# A nanobody against a Bacteroidota deaminase-reductase domain protein

A surface that mixes aromatic side chains with acidic, glycine-rich loops poses two chemical problems: a binder must bury the nonpolar parts while finding partners for carboxylates and exposed backbone. The surface here belongs to a bacterial bifunctional deaminase-reductase C-terminal domain-containing protein from Bacteroidota, and the sequence may cover only one domain. All structures are modelled, and every statement about binding is a prediction drawn from them rather than a measurement.

Target sequence: MKKLILQEFISTDGFCADREKTTGFFDGTYNNIGNEITPHQEKLMESIDLILLGKETYKMFTNYWPDAGGEDSKIAEAMNRTPKIVFSGSLQEVQWGNHGNISLVTEDAITYITSLKQKEEKNMIMWGSISLAQSLLKANLIDEIQLVVVPVAIGKGYSLFPEDFKLFHLALSDHKIFSNGVALLTYKPQEVLRPI

Starting nanobody (VHH): QVQLQESGGGLVQAGESLRLSCAASGGTDDIVGMGWFRQAPGKEREFVASIILFGGFTYAMDFVKGRFTISRDNSKNTLYLQMNSLKPEDTAVYYCAAMTKGGDYRDPSSYAYWGQGTQVTVSS

The two are predicted to dock like this:
Amino acid sequence: MKKLILQEFISTDGFCADREKTTGFFDGTYNNIGNEITPHQEKLMESIDLILLGKETYKMFTNYWPDAGGEDSKIAEAMNRTPKIVFSGSLQEVQWGNHGNISLVTEDAITYITSLKQKEEKNMIMWGSISLAQSLLKANLIDEIQLVVVPVAIGKGYSLFPEDFKLFHLALSDHKIFSNGVALLTYKPQEVLRPI
Amino acid sequence: QVQLQESGGGLVQAGESLRLSCAASGGTDDIVGMGWFRQAPGKEREFVASIILFGGFTYAMDFVKGRFTISRDNSKNTLYLQMNSLKPEDTAVYYCAAMTKGGDYRDPSSYAYWGQGTQVTVSS
């Protein structure tokens, strides 16, 4: 079965990035946040056949994952061997250290991913630029939303969901609560996200 | 070019606390992780703790777990090491370091930029 998973780190008040478009409010503010979820991420990656990235996520990931080590090495191995597609109209080329397994798509992401889901039997995951994620939600292309809720509230920032949409129901299909206060909540959309 | 400046070292008695700071400046947008290392006289530089800016992941060596806490103030580009319950064995020069590409965060060679160090001395 082909499935597109959107996994996002999010504050308790619904933001994936602060006003400066950074994720620094997740880093180090609450000790061992990453260490608690690593076994889950390792297992998740075993089920993933294709990684989808927006431009900004690609830039951050390609600087970290190709040579990541220590406790991150198993995830890095999975990231390196798993095919990756970057969606960008502005990039000229993409690289992933010395590993390959990465390609650039400059055409419309919605059209391309729609075709992939019709033709491919692949489990796919996206960690993404908020704008790409919102576009995929509006297109009803996300089968599963995994929220890694970090126990902070920041008051303002960039929301995962677009503005001005009609009430949008989600069904909880799984959850994990970690000792450091992180909650991983897995939802399935029950309807199409529609503008007001 | 990233520039790192440590502060907050000093002389303290065993059981006391210190908070080290590391101010980062220059091309900080490329930083993917930051860490603290220490070097006692006649010993190799050893990993203490790190924070990976992707996802806020933190790692620390067992000998400091429960006593040292690494944190970062993103608005000031400042890394901290809160050191509680200090022991004479913690006496060392403490170095702040930054990585601009992923690597083994415990390996000093993974870090491209280094501060000049701040001395921590713990007397019994």
């Amino acid at each position: 079965m082909k499935k597109l998973i959107l996994q996002e780190f999010i504050s308790t008040d619904g933001f994936c990035a602060d006003r400066e478009k950074t994720t620094g409010f997740f880093d180090g503010t609450y000790n061992n946040i990453g260490n608690e979820i690593t076994p889950h991420q390792e297992k998740l990656m075993e089920s993933i056949d294709l990684i989808l990235l927006g431009k900004e996520t690609y830039k951050m990931f390609t600087n970290y994952w190709p040579d990541a080590g220590g406790e991150d090495s198993k995830i890095a191995e999975a990231m390196n061997r798993t095919p990756k597609i970057v969606f960008s109209g502005s990039l000229q080329e993409v690289q992933w250290g010395n590993h390959g397994n990465i390609s650039l798509v400059t055409e419309d992401a919605i059209t391309y991913i729609t075709s992939l889901k019709q033709k491919e039997e692949k489990n796919m995951i996206m960690w993404g630029s908020i704008s790409l994620a919102q576009s995929l939600l509006k297109a009803n292309l996300i089968d599963e939303i995994q929220l890694v809720v970090v126990p902070v509230a920041i008051g303002k920032g960039y929301s995962l969901f677009p503005e001005d949409f009609k009430l949008f129901h989600l069904a909880l299909s799984d959850h994990k609560i970690f000792s450091n206060g992180v909650a991983l909540l897995t939802y399935k959309p029950q309807e199409v996200l529609r503008p007001i | 070019q990233v520039q790192l400046q440590e502060s907050g070292g000093g002389l303290v008695q065993a059981g006391e606390s210190l908070r080290l700071s590391c101010a980062a400046s220059g091309g900080t947008d490329d930083i993917v992780g930051m860490g603290w290392f220490r070097q006692a006289p006649g010993k190799e530089r050893e990993f203490v703790a790190s924070i990976i800016l992707f996802g806020g992941f933190t790692y620390a060596m067992d000998f400091v777990k429960g006593r040292f806490t690494i944190s970062r103030d993103n608005s000031k580009n400042t890394l901290y090491l809160q050191m509680n319950s200090l022991k004479p064995e913690d006496t060392a020069v403490y170095y702040c370091a930054a990585m601009t590409k992923g690597g083994d965060y415990r390996d000093p060679s993974s870090y491209a930029y280094w501060g000049q160090g701040t001395q921590v001395t713990v007397s019994s």

Numbering is sequential along each chain and follows no antibody scheme. Initially, the binder's Val32, Ile52 and Phe54 meet the target's hydrophobic patch of Met60, Phe61, Tyr64 and Trp65. Binder residues 56 to 58, in CDR2, lie along the target loop around Gly28 and Asn32, while Tyr59 and CDR3 face the acidic stretch from Asp67 to Asp72. Each round mutates the incumbent, the best design so far, and is compared with it.

## CDR2 and the acidic stretch

Round 1. With Y59N, G102F and D104Q introduced, predicted affinity falls sharply. In the incumbent, Tyr59 rests against target Glu71 and hydrogen-bonds to Asp72, Gly102 makes a backbone hydrogen bond with target Asn63, and Asp104 only grazes the acidic stretch. The variant has no reliable pose, and the three mutations cannot be separated.

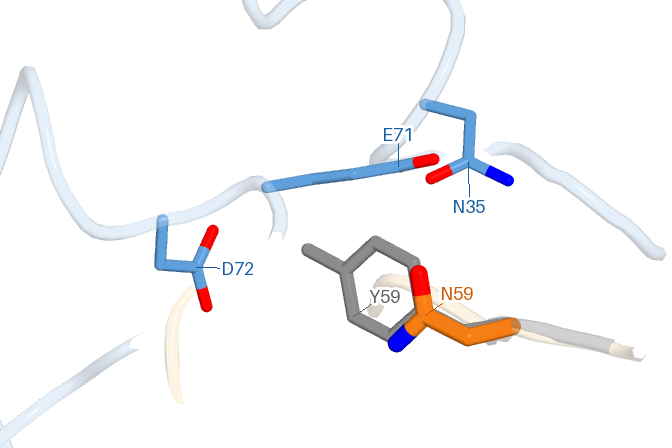
Y59N laid onto the earlier pose near target Asn35, Glu71 and Asp72, with the old side chain gray, the new one orange and target residues blue. The close-ups each come from a single predicted structure, whose polar contacts are dashed; the description keeps to bonds found in a majority of the models.

Round 2. Introducing I52L and F57L decreases predicted affinity. Leu52 still meets target Tyr64, and Leu57 adds target Phe9 and Ile33 to its Gly34 contact. However, the binder shifts, losing the salt bridge from its Arg72 to target Asp27 and the hydrogen bond from its Thr58 to Asn35. The new contacts apparently fail to compensate.

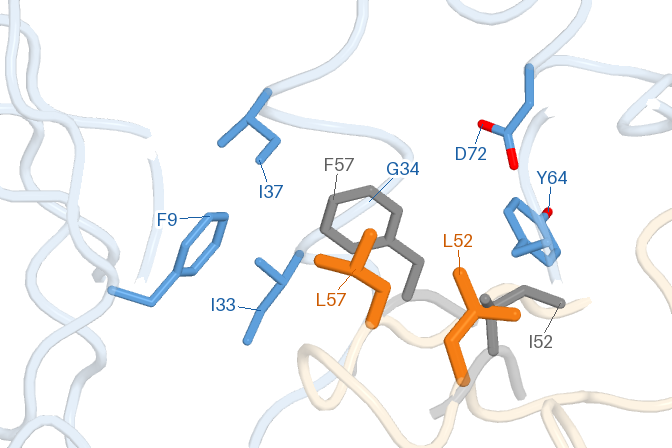
F57L and I52L with target Phe9, Ile33, Gly34, Ile37, Tyr64 and Asp72.

Round 3. The Y59M change seems to hurt predicted binding badly, and no dependable pose emerges. Methionine has neither the ring that lay against target Glu71 nor the hydroxyl that reached Asp72. This single mutation suggests that a flexible, nonpolar chain cannot stand in for tyrosine.

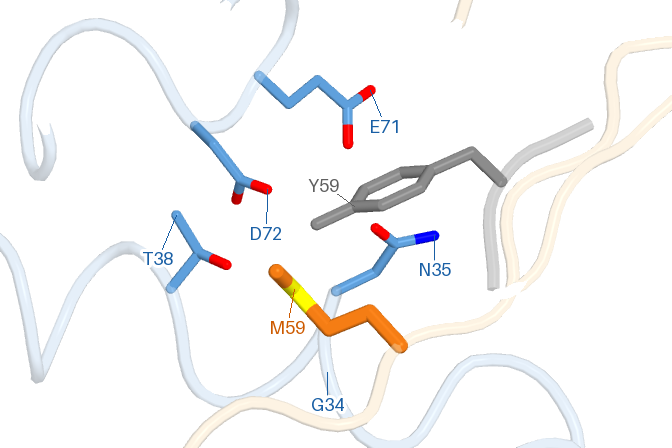
Y59M laid onto the earlier pose near target Asn35, Glu71 and Asp72.

Round 4. T58D with Y105R improves predicted binding, and the variant becomes the incumbent. Thr58 bonded to target Asn32 and Asn35; Asp58 instead bonds to the backbone of Asn32, Ile33 and Gly34, a natural arrangement for a carboxylate. Arg105 replaces the tyrosine's contacts with target Gly70 and Glu71 by a salt bridge to Asp72, which loses its bond to binder Tyr59. Either mutation could supply the gain.

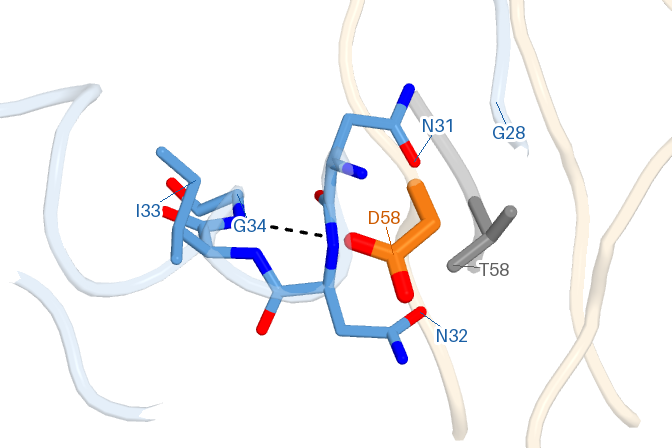
T58D with target Gly28, Asn31, Asn32, Ile33 and Gly34.

Round 5. Predicted affinity following F57L and D58T turns out about the same, so the incumbent stays. Leu57 loosens the ring's hold on target Phe9, Gly34 and Ile37, and Thr58 gives up the aspartate's hydrogen bonds. That these losses cost so little points to Arg105 as the likelier source of the previous gain.

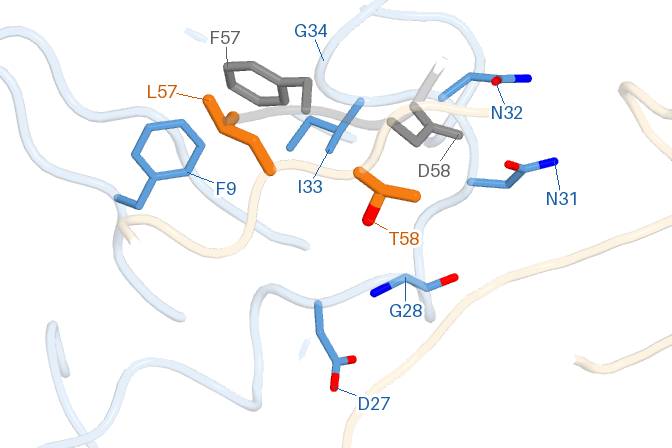
D58T and F57L with target Phe9, Gly28, Asn32, Ile33 and Gly34.

## The hydrophobic patch and its borders

Round 6. With L53V, M99L and G103S introduced, modelled affinity falls. Val53 loses the leucine's marginal contact with target Asp27, and position 99 has no lasting contact with either side chain. Gly103 made backbone hydrogen bonds with target Asp67 and Gly69, whereas Ser103 keeps only the latter. That loss may contribute, although it is not isolated.

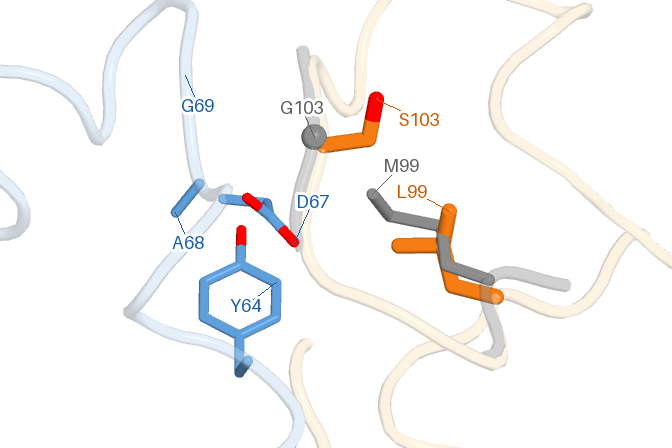
G103S and M99L with target Tyr64, Asp67, Ala68 and Gly69.

Round 7. Introducing F54Y, G55L and T100V leaves predicted affinity essentially unchanged, and none is kept. Tyr54 retains target Met60, loses Phe61 and gains a backbone hydrogen bond to Thr23. Leu55 reaches target Phe61, Tyr64 and Trp65, where glycine only skimmed Asp27, and position 100 stays peripheral. Binder Asp58 loses bonds to target Ile33 and Gly34, which may offset the added burial.

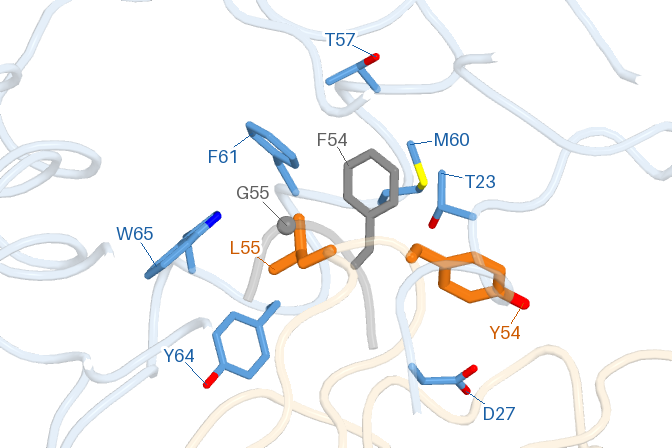
F54Y and G55L with target Thr23, Met60, Phe61, Tyr64 and Trp65.

Round 8. The combined V32I, Y59G and R105L change seems very harmful to predicted binding, leaving no trustworthy pose. It enlarges the valine that sat against target Asn63 and Tyr64, removes the tyrosine bonded to Glu71, and takes away the charge paired with Asp72. Given round 3, losing Tyr59 might be enough by itself.

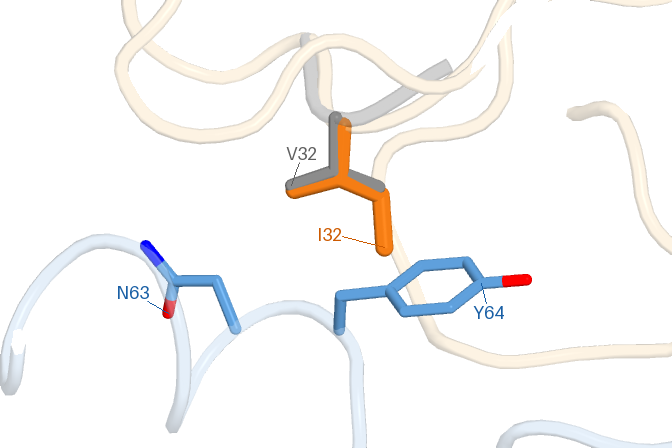
V32I laid onto the earlier pose beside target Asn63 and Tyr64.

## The CDR2 turn and the loop around Asn32

Round 9. F57L alone has no appreciable effect on predicted binding and is not retained. Leucine keeps the contact with target Gly34 but lets go of Phe9 and Ile37, so the ring appears dispensable. This also casts suspicion on I52L in round 2.

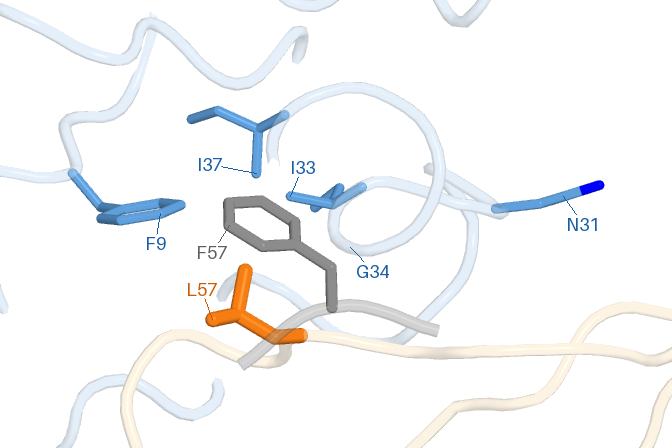
F57L with target Phe9, Asn31, Ile33, Gly34 and Ile37.

Round 10. Computed affinity following I52L, D58T and G102S turns out much lower. Leu52 stays on target Tyr64, but Thr58 leaves the Asn32 region for Phe26, and Ser102 trades the glycine's bond with target Asn63 for bonds to the Tyr64 and Ala68 backbone. The binder shifts, as it did with Leu52 before, and its Val32 loses target Asn63. Since Thr58 was tolerated in round 5, the other two mutations are the likelier causes.

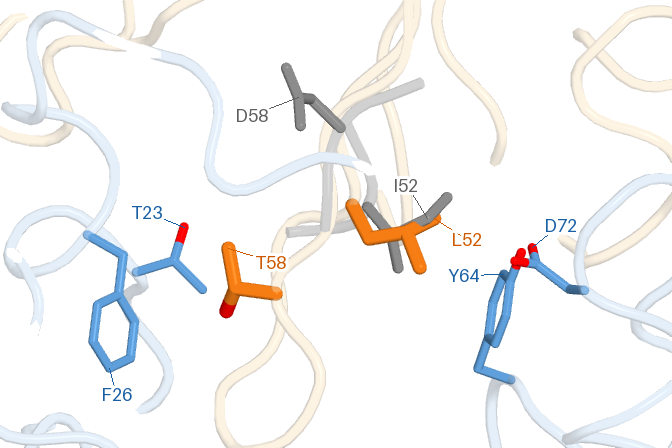
D58T and I52L, with the old binder laid onto the new pose, near target Thr23, Phe26, Tyr64 and Asp72.

Round 11. With G55N introduced, predicted affinity rises, giving a new incumbent. Glycine brushed target Asp27, asparagine merely brushes Phe26, and binder Asp58 loses its bond to target Gly34. The contacts do not explain the gain.

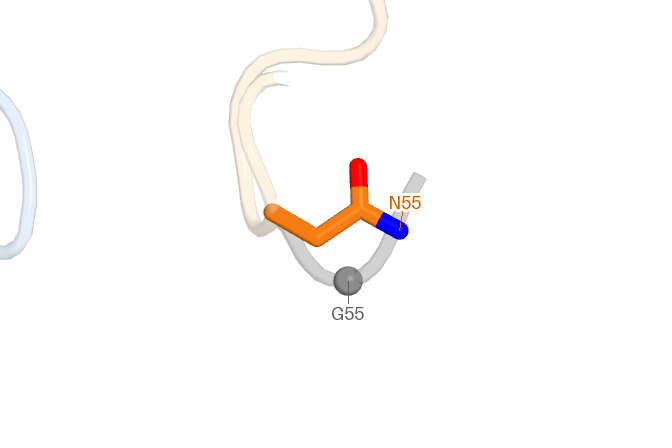
G55N, with no target residue close enough to be drawn.

Round 12. Introducing I52A decreases predicted affinity. Alanine still touches target Tyr64, and binder Arg105 gains a hydrogen bond to that residue. A methyl group covers less of the ring, however, and together with the leucine variants this suggests that both the size and the branching of isoleucine matter.

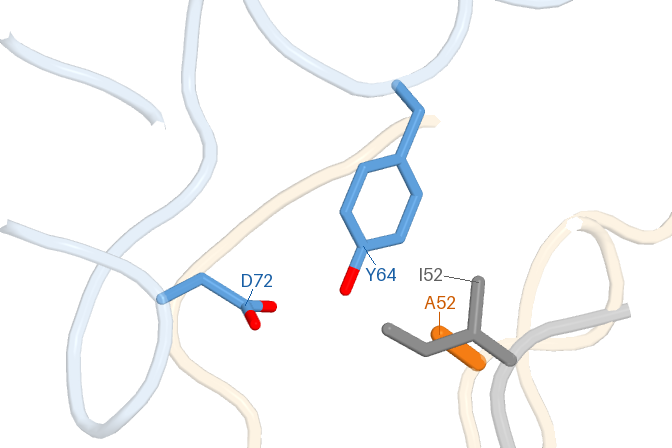
I52A with target Tyr64 and Asp72.

Round 13. The G56Y, Y59F and G102V change seems to hurt predicted binding severely, with no credible pose. In this incumbent, Gly56 has no persistent contact, Tyr59 lightly touches target Asn32 and Asn35, and Gly102 bonds to target Asn63. Bulk at either glycine or loss of the tyrosine hydroxyl could be responsible.

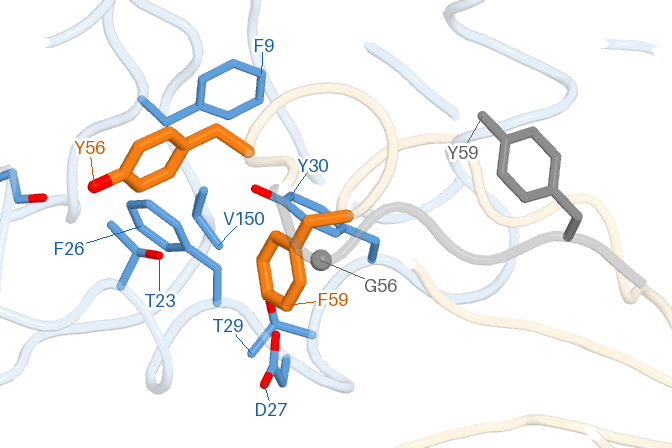
Y59F and G56Y laid onto the earlier pose, with target residues including Phe9, Thr23, Phe26 and Asp27.

Round 14. D29S with F57L and D58T improves predicted binding, and all three are carried forward. Leu57 exchanges the ring's contacts with target Phe9, Ile33, Gly34 and Ile37 for glancing ones nearby. Thr58 lies against target Gly28 and Asn32 and bonds to the Asn31 backbone, replacing the aspartate's bonds to Asn32 and Ile33. Position 29 makes no stable contact before or after. The other two mutations were neutral in round 5, so the gain may come from shedding charge at 29 near an acidic target, or from the Asn55 background.

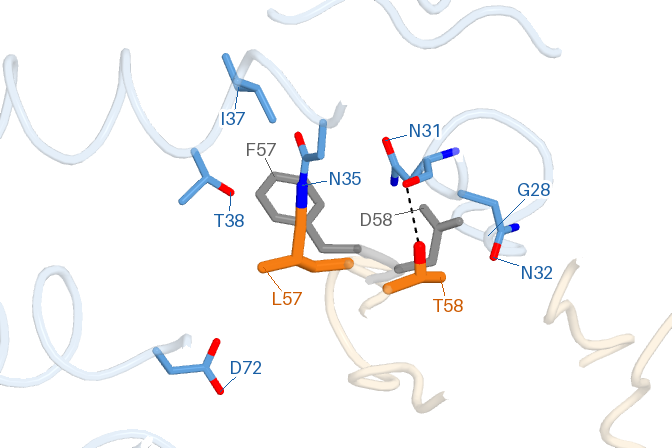
D58T and F57L with target Gly28, Asn31, Asn32, Asn35, Ile37 and Thr38.

Round 15. Predicted affinity following G56V, T58Y and G102H turns out far lower, and the pose cannot be trusted. In the incumbent, Gly56 and Thr58 both bond to target Asn31, and Gly102 to Asn63. Each mutation adds bulk where the chains approach closely, making crowding a plausible cause.

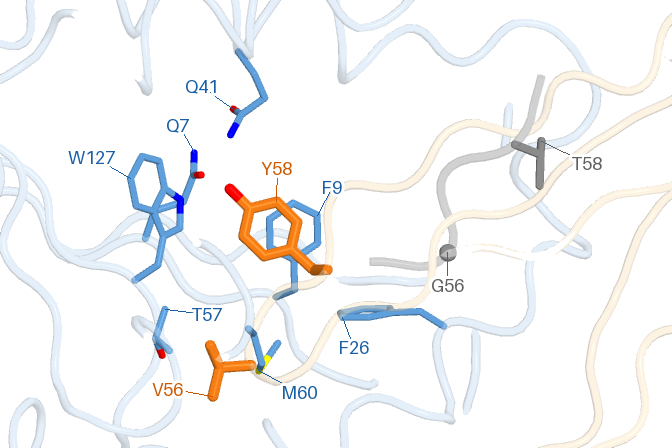
T58Y and G56V laid onto the earlier pose, with target residues including Phe9, Phe26, Met60 and Trp127.

Round 16. With I51L, T58Y and G102L introduced, predicted affinity falls steeply, again without a reliable pose. Ile51 only skims target Phe26, Asp27 and Gly28, whereas Thr58 and Gly102 make hydrogen bonds. This round shares Tyr58 and the loss of Gly102 with the preceding one, so their effects remain entangled.

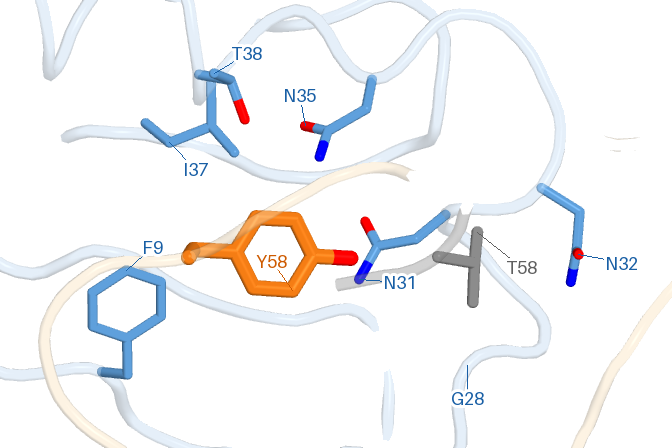
T58Y laid onto the earlier pose near target Gly28, Asn31, Asn32 and Asn35.

## Around target Phe61 and Trp65

Round 17. Introducing F54Q and G103V greatly decreases predicted affinity. Phe54 spanned target Met60, Phe61, Tyr64 and Trp65; glutamine reaches only the first two and loses the backbone bond to Thr23. Val103 keeps its bond with target Gly69, but the binder's framework loses contacts with Asp27 and Gly24. A polar amide probably suits this patch poorly, though valine may share the blame.

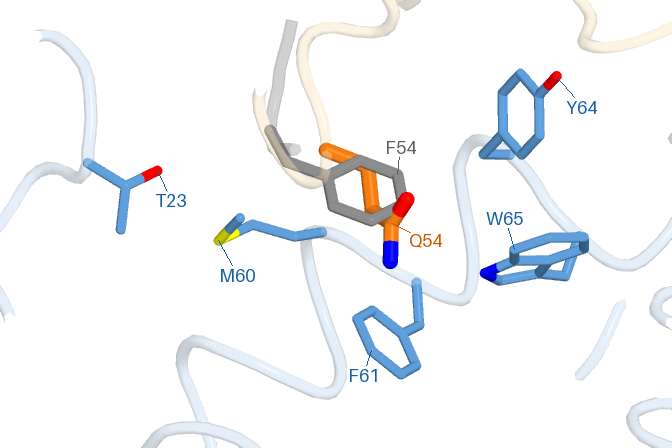
F54Q with target Thr23, Met60, Phe61, Tyr64 and Trp65.

Round 18. The L53K and F54Y change seems to hurt predicted binding greatly. Lys53 loses the leucine's slight contact with target Thr23, while Tyr54 preserves the phenylalanine's contacts and adds a hydrogen bond to Trp65. Binder Arg72 and Asn74 again lose their contacts with target Asp27 and Gly24. Tyrosine was tolerated in round 7, so lysine is the stronger suspect, although the background differs.

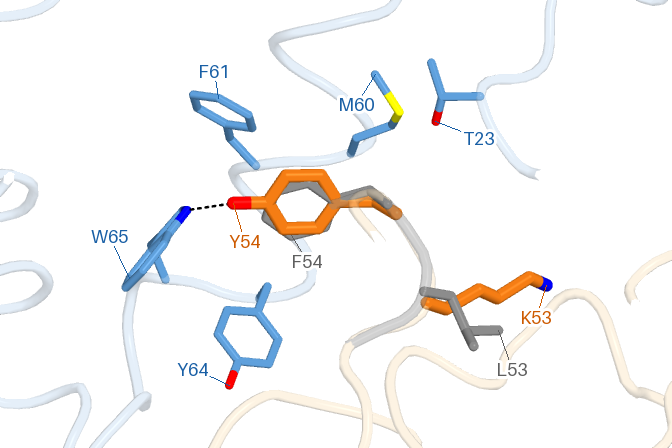
F54Y and L53K with target Thr23, Met60, Phe61, Tyr64 and Trp65.

## The complete interface

The best design is the one from round 14, predicted to bind far better than the start and modelled with a confident interface. It carries D29S, G55N, F57L and Y105R, with position 58 back at threonine.

Final sequence: QVQLQESGGGLVQAGESLRLSCAASGGTSDIVGMGWFRQAPGKEREFVASIILFNGLTYAMDFVKGRFTISRDNSKNTLYLQMNSLKPEDTAVYYCAAMTKGGDRRDPSSYAYWGQGTQVTVSS

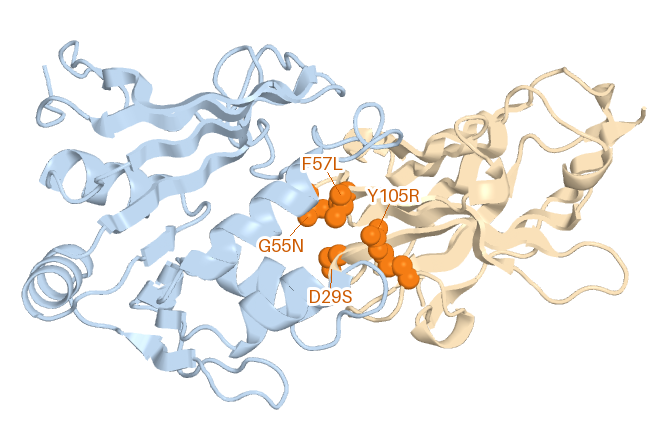
The final complex, with the target pale blue, the binder pale orange and side chains that differ from the start as orange spheres.

For the target's hydrophobic patch, the predictions favor an aromatic ring at binder position 54 and isoleucine at 52, with Val32 alongside. For the acidic stretch, they favor tyrosine at 59 and positive charge: Arg105 pairs with target Asp72, while the binder's original Lys101 and Arg106 pair with Asp67 and Glu71. Along the loop around target Asn32, they favor threonine or aspartate at 58, each able to hydrogen-bond to backbone, and accept leucine or phenylalanine at 57. Asparagine is preferred to glycine at 55, for reasons the contacts leave open.

The predictions argue against replacing Tyr59, or shrinking or reshaping Ile52. They also favor keeping Leu53 and the glycines at 56, 102 and 103, which make backbone hydrogen bonds with the target, and avoiding a bulky ring at 58, although these positions were only altered alongside other mutations.